The starting design is a helical minibinder of 69 residues, set against the anti-sigma F factor antagonist from Clostridia.

Target sequence: MLLNTVTMDGSLVVKVKGELDLLTAETFRNLVERELNRGRAQNLILDMEHVSFIDSSGLGVILGRYRRIREQGGTMAIVGVKPHVKRILELAGIMGIIKIYEETDQALADVN

Starting design: PPEESEEEELFERMTDLDKELFELLEEVEESDNPAEAIEALREFMEKKDLNPFQRENLEAMIEILEKKL

Binder helix 1 lies along target F53, H84, R87 and I88. Helix 2 runs from target D55 and S56 to the greasy patch at L91 and A92, and helix 4 follows the target helix from S56 to R67. All structures here are models, and every verdict on binding is a prediction drawn from them, not a measurement. Each mutant carries substitutions in the binder and is compared with the parent sequence, the best design so far.

The first mutant changes E to L at position 63, in helix 4, and scores below the parent sequence. The glutamate forms a salt bridge with target R67, whereas leucine only rests against it. Trading a charge pair for a greasy contact may be the cost in this setting.

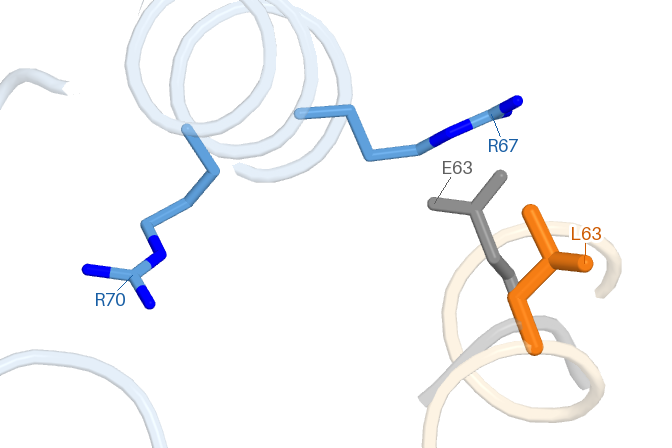
E to L at position 63 near target R67 and R70, with the old side chain gray, the new one orange and target residues blue. The close-ups each come from a single predicted structure, whose polar contacts are dashed; the discussion ignores those that don't recur across predictions.

Changing R to H at position 13, in helix 1, scores below the parent sequence. The arginine pairs with target E19 and leans on target F53. Histidine, shorter and mostly neutral, keeps no steady contact, and binder E7 and L10 also lose contacts, suggesting a looser helix.

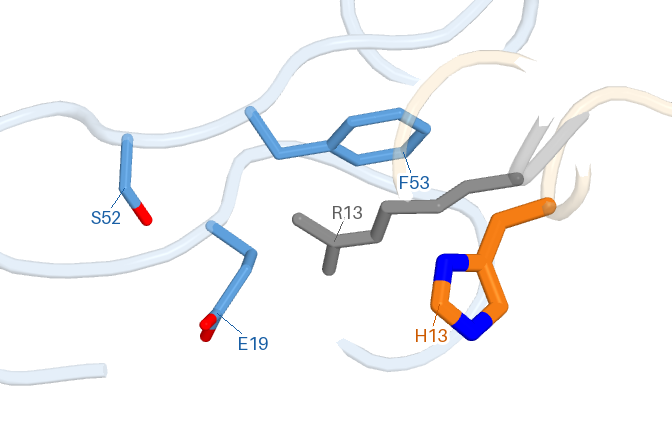
R to H at position 13, with target E19, S52 and F53.

The next mutant combines L to M at position 10, D to S at position 18 and F to V at position 22. It scores far below the parent sequence, and cannot be placed reliably on the target. The original residues cover target F53 and I88, hydrogen-bond to target S56 and reach target L59 and A92. No single substitution can be blamed.

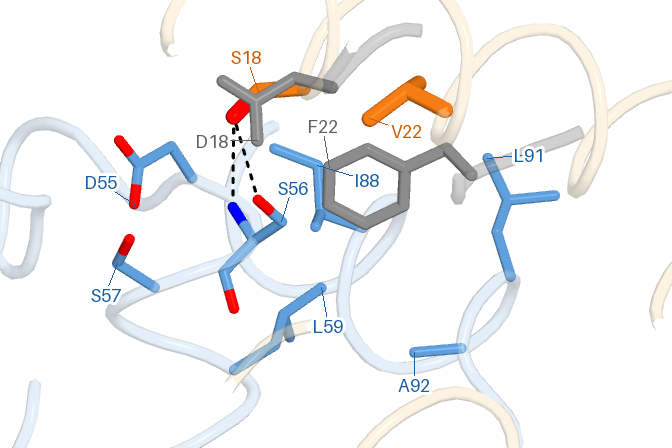
F to V at position 22 and D to S at position 18, with target D55, S56, L59, I88 and A92.

With L to Y at position 21, L to Q at position 25 and E to H at position 63, the design falls far below the parent sequence. Its placement is uncertain. The helix 2 leucines normally touch target S56 and A92, so added bulk, added polarity or the removal of binder E63 could each contribute.

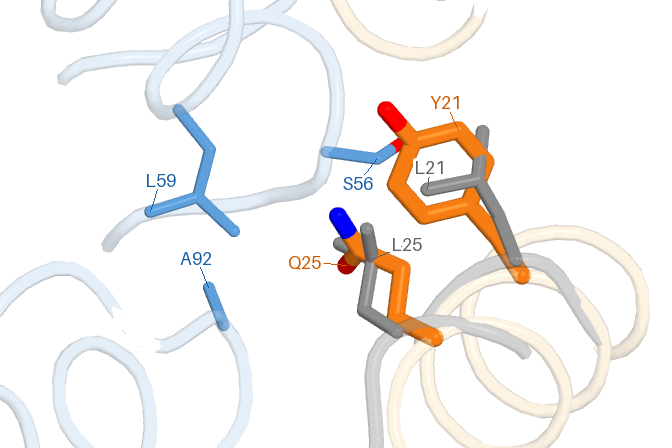
L to Q at position 25 and L to Y at position 21, with target S56, L59 and A92.

Another mutant changes D to H at position 18, E to A at position 56 and N to L at position 57. It scores far below the parent sequence, with no dependable binding geometry. Binder D18 and N57 both hydrogen-bond to the backbone of target S56, while binder E56 lies over target G60 and G64. That glycine-lined surface may leave little room for a branched leucine.

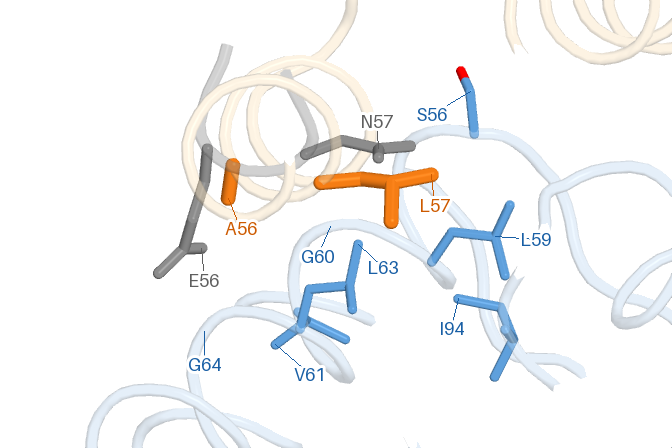
N to L at position 57 and E to A at position 56, laid onto the earlier design's pose, with target S56, L59, G60 and G64.

Substituting M to N at position 14, E to M at position 26 and N to Q at position 57 gives a score far below the parent sequence. The model is too uncertain to show new contacts. In the parent sequence, loop residue M14 touches target F53 and binder E26 touches target L91. Glutamine keeps the amide of binder N57 but needs more space, one possible cause among several.

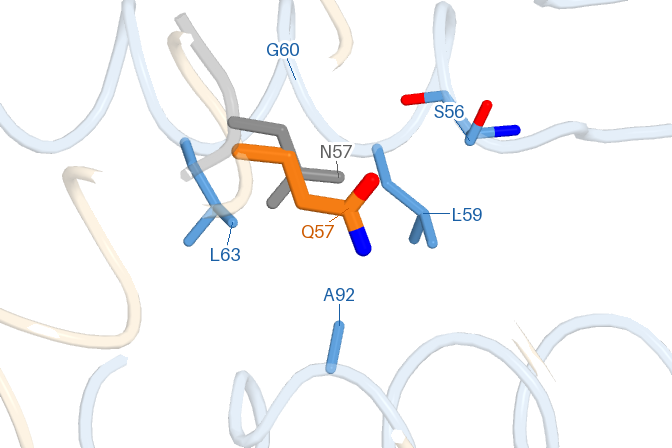
N to Q at position 57, with target S56, L59 and G60.

Pairing D to E at position 18 with E to R at position 29, both in helix 2, scores far below the parent sequence. The glutamate keeps the hydrogen bonds to target S56, and the arginine adds one to the backbone of target E90. However, binder L10 loses target I88 and binder M14 loses target F53. The longer side chains may satisfy local partners while shifting the binder elsewhere.

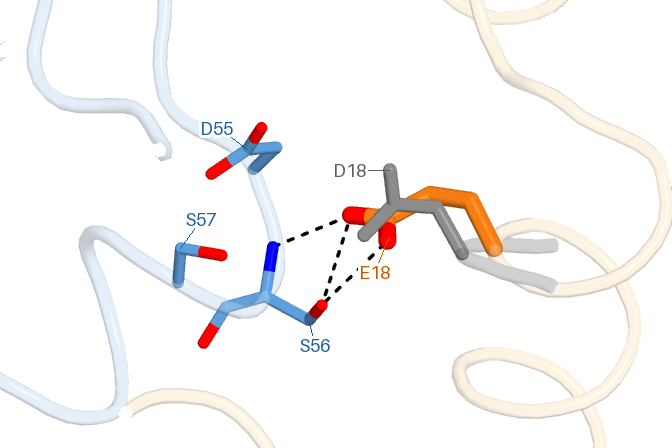
D to E at position 18, with target D55, S56 and S57.

A mutant with E to D at position 7 and Q to K at position 54 lands far below the parent sequence. The lysine, in helix 4, hydrogen-bonds to target S57 as well as S56. The shorter aspartate no longer holds target H84 or R87, and binder E6, L10 and F11 lose contacts too. Helix 1 seems to loosen, though either substitution could be responsible.

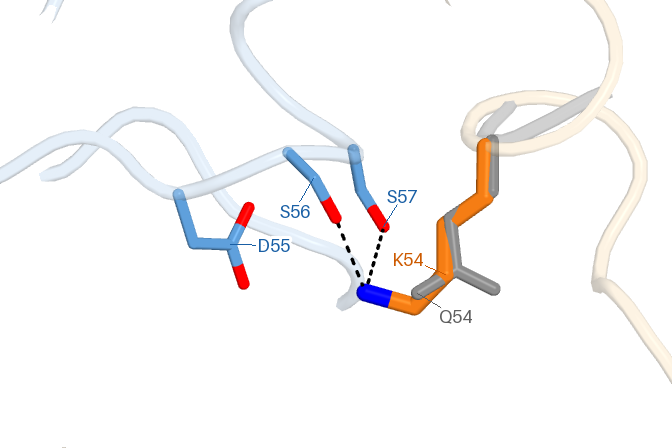
Q to K at position 54, with target D55, S56 and S57.

On its own, D to N at position 18 scores far below the parent sequence, and the binder finds no convincing placement. The aspartate sits near target D55, so removing its charge might look helpful. But it also hydrogen-bonds to target S56, including the backbone. Asparagine swaps an accepting oxygen for a donating group, which plausibly disrupts that arrangement.

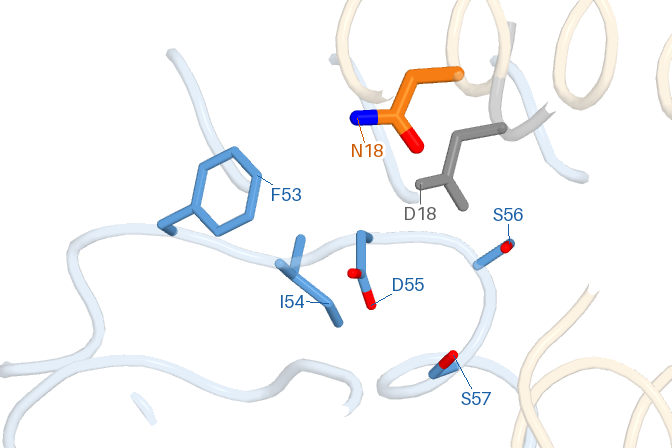
D to N at position 18, laid onto the earlier design's pose, with target D55, S56 and S57.

Together, E to F at position 7, E to V at position 63 and I to K at position 64 score far below the parent sequence. No trustworthy pose emerges. The mutant gives up salt bridges to target R87 and R67 and puts a charge where isoleucine meets the nonpolar target I97. These effects cannot be separated.

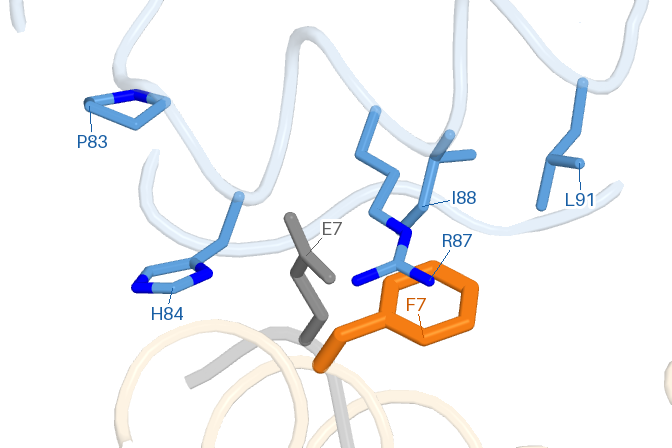
E to F at position 7, with target H84, R87 and I88.

Changing L to Q at position 10, in helix 1, scores above the parent sequence. Glutamine keeps leucine's contacts with target F53, H84 and I88 and adds a hydrogen bond to the backbone of target I54. It probably suits a greasy site with an available polar backbone group. Nearby, binder E6 and R13 gain salt bridges to target K82 and D21, while a few other helix 1 contacts lapse. This mutant becomes the parent sequence.

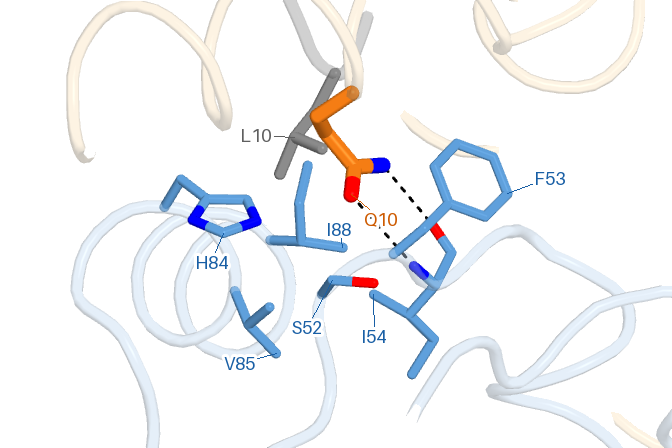
L to Q at position 10, with target F53, I54, H84 and I88.

The mutant with N to H at position 57 and E to R at position 59 scores below the parent sequence. Histidine reaches target L63 but loses the backbone hydrogen bond to target S56. Position 59 only grazes target R67 before and after. A bulky ring over target G60, or a like charge near that arginine, might be unfavorable.

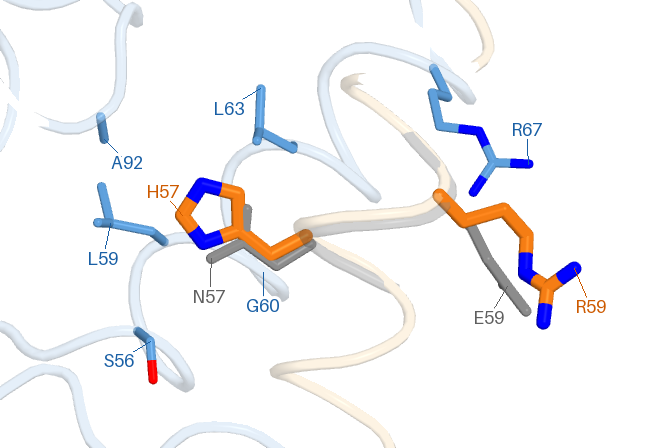
N to H at position 57 and E to R at position 59, with target S56, G60, L63 and R67.

With E to I at position 26, the score drops below the parent sequence. Isoleucine still touches target L91, but the backbone-to-backbone hydrogen bond to it disappears. Binder L25 moves from target A92 to L91, and binder M14 leaves target F53. Despite some new contacts, the branched side chain seems to seat helix 2 less well.

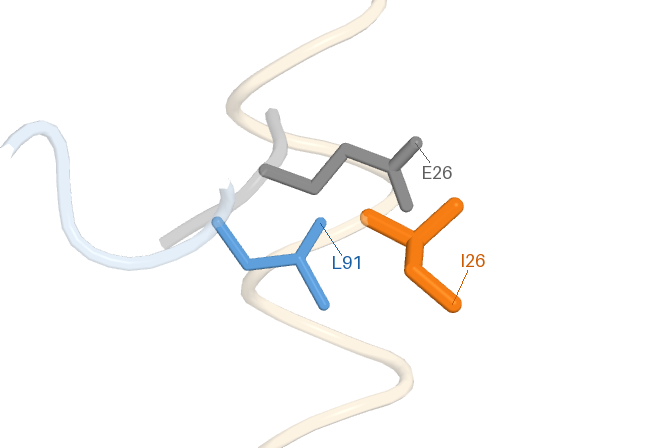
E to I at position 26, with target L91.

Combining E to N at position 29 with A to V at position 60 scores above the parent sequence. The asparagine stays against target G93 and hydrogen-bonds to the backbone of target E90. Valine puts more nonpolar surface against target L63 and R67. Binder E59 and E63 gain salt bridges to target R67 and R70 respectively, and binder I64 meets target Y66. Helix 4 appears better seated, although the credit cannot be divided. Both substitutions enter the parent sequence.

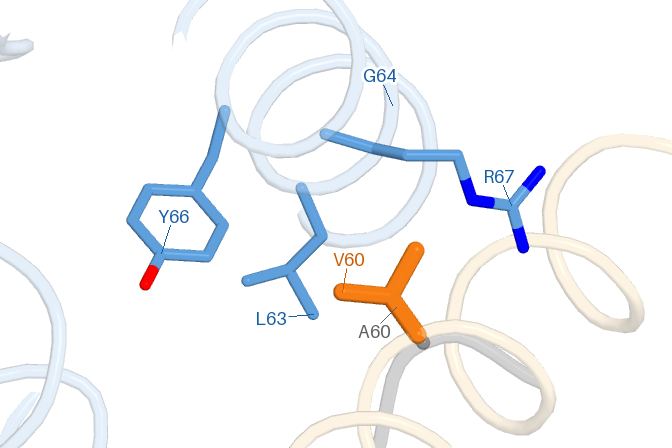
A to V at position 60, with target L63, G64, Y66 and R67.

Next come F to V at position 22, N to G at position 57 and M to V at position 61, which together score above the parent sequence. Valine 22 retains only target L91 from the phenylalanine's broad footprint. Glycine 57 gives up the hydrogen bond to target S56, and valine 61 just brushes target L63. Binder N29 also loses its hydrogen bond.

In exchange, binder F11 regains target I88, D18 presses against target S56, and E26 hydrogen-bonds to the backbone of target L91. Smaller side chains may let the helices settle closer. Valine 22 also appeared in a poorly scoring mutant, so its neighbors may matter. All three substitutions are carried forward.

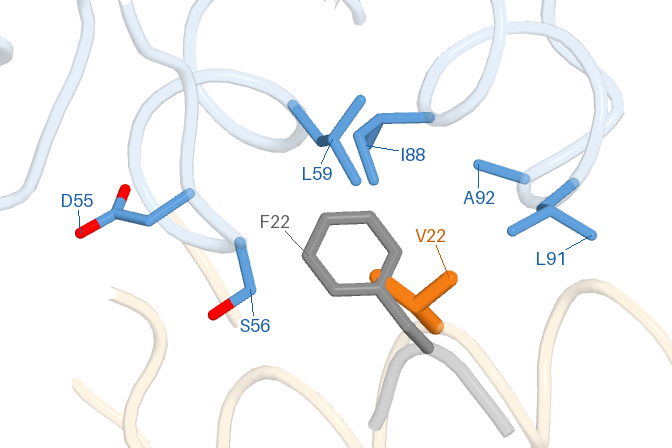
F to V at position 22, with target D55, S56, L59, I88, L91 and A92.

Changing Q to E at position 54 scores level with the parent sequence, which is retained. Both residues touch and hydrogen-bond to target S56, so shape and a polar tip may matter more than the added charge.

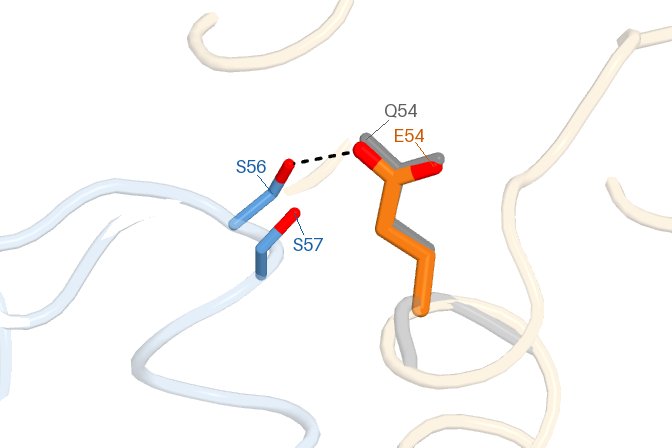
Q to E at position 54, with target S56 and S57.

A mutant with E to V at position 7 scores about the same as the parent sequence and is not kept. The salt bridge to target R87 gives way to contact with target H84, apparently an even trade.

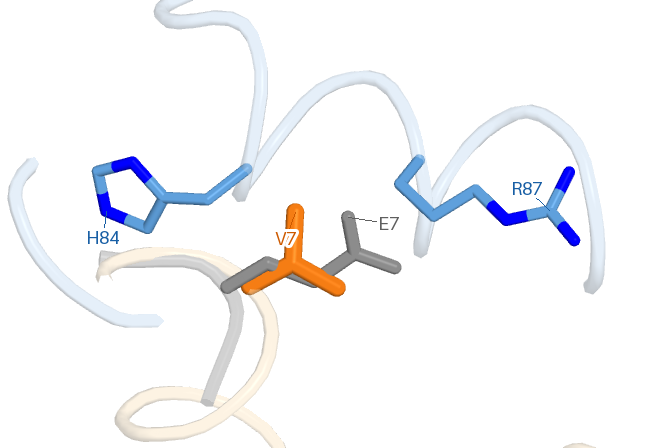
E to V at position 7, with target H84 and R87.

Substituting N to D at position 29 and E to K at position 63 leaves the score essentially unchanged, so the parent sequence stands. The aspartate still touches target G93. Lysine loses the salt bridges to target R67 and R70, and neighboring contacts lapse too. The contacts do not explain why this costs so little when leucine at position 63 scored lower earlier, but these charge pairs look dispensable here.

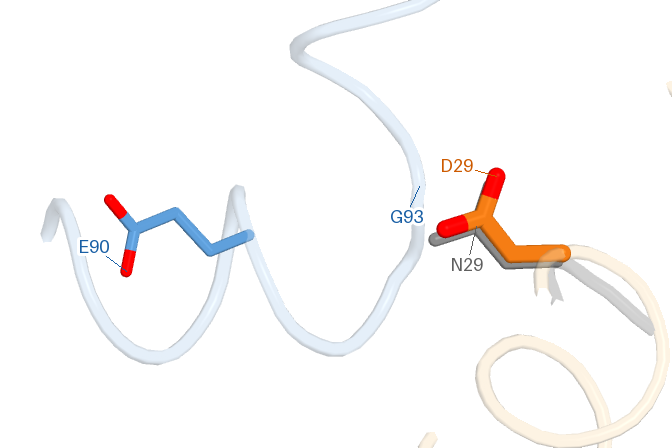
N to D at position 29, with target E90 and G93.

The best design carries Q10, V22, N29, G57, V60 and V61. It scores far above the starting design, and its predicted interface is confident.

Final design: PPEESEEEEQFERMTDLDKELVELLEEVNESDNPAEAIEALREFMEKKDLNPFQREGLEVVIEILEKKL

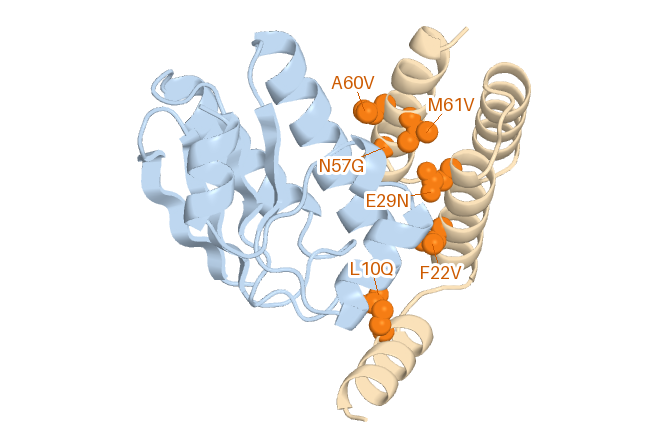
The final complex, with the target pale blue, the binder pale orange and side chains that differ from the start as orange spheres.

For this target, the predictions favor an aspartate at binder position 18 to hydrogen-bond with target S56, supported by glutamine or glutamate at position 54. Position 10 does best with glutamine, which covers a nonpolar patch while bonding to the backbone of target I54. Arginine is preferred to histidine at position 13, and glutamate to isoleucine at position 26.

Nonpolar binder residues supply much of the remaining modelled interface: F11, M14, L25 and I64 meet target I88, F53, A92 and I97 respectively, and binder F53 lies against target A25, R29 and V61. Small residues at positions 22, 57 and 61 are favored as a set, as is valine at position 60 together with asparagine at position 29. Acidic residues complement target R67, R70 and R87, though the salt bridges from positions 7 and 63 appear negotiable.

The predictions argue against replacing binder D18, enlarging position 57, or gaining a local hydrogen bond while helix 1 loses its hold on target F53 and I88.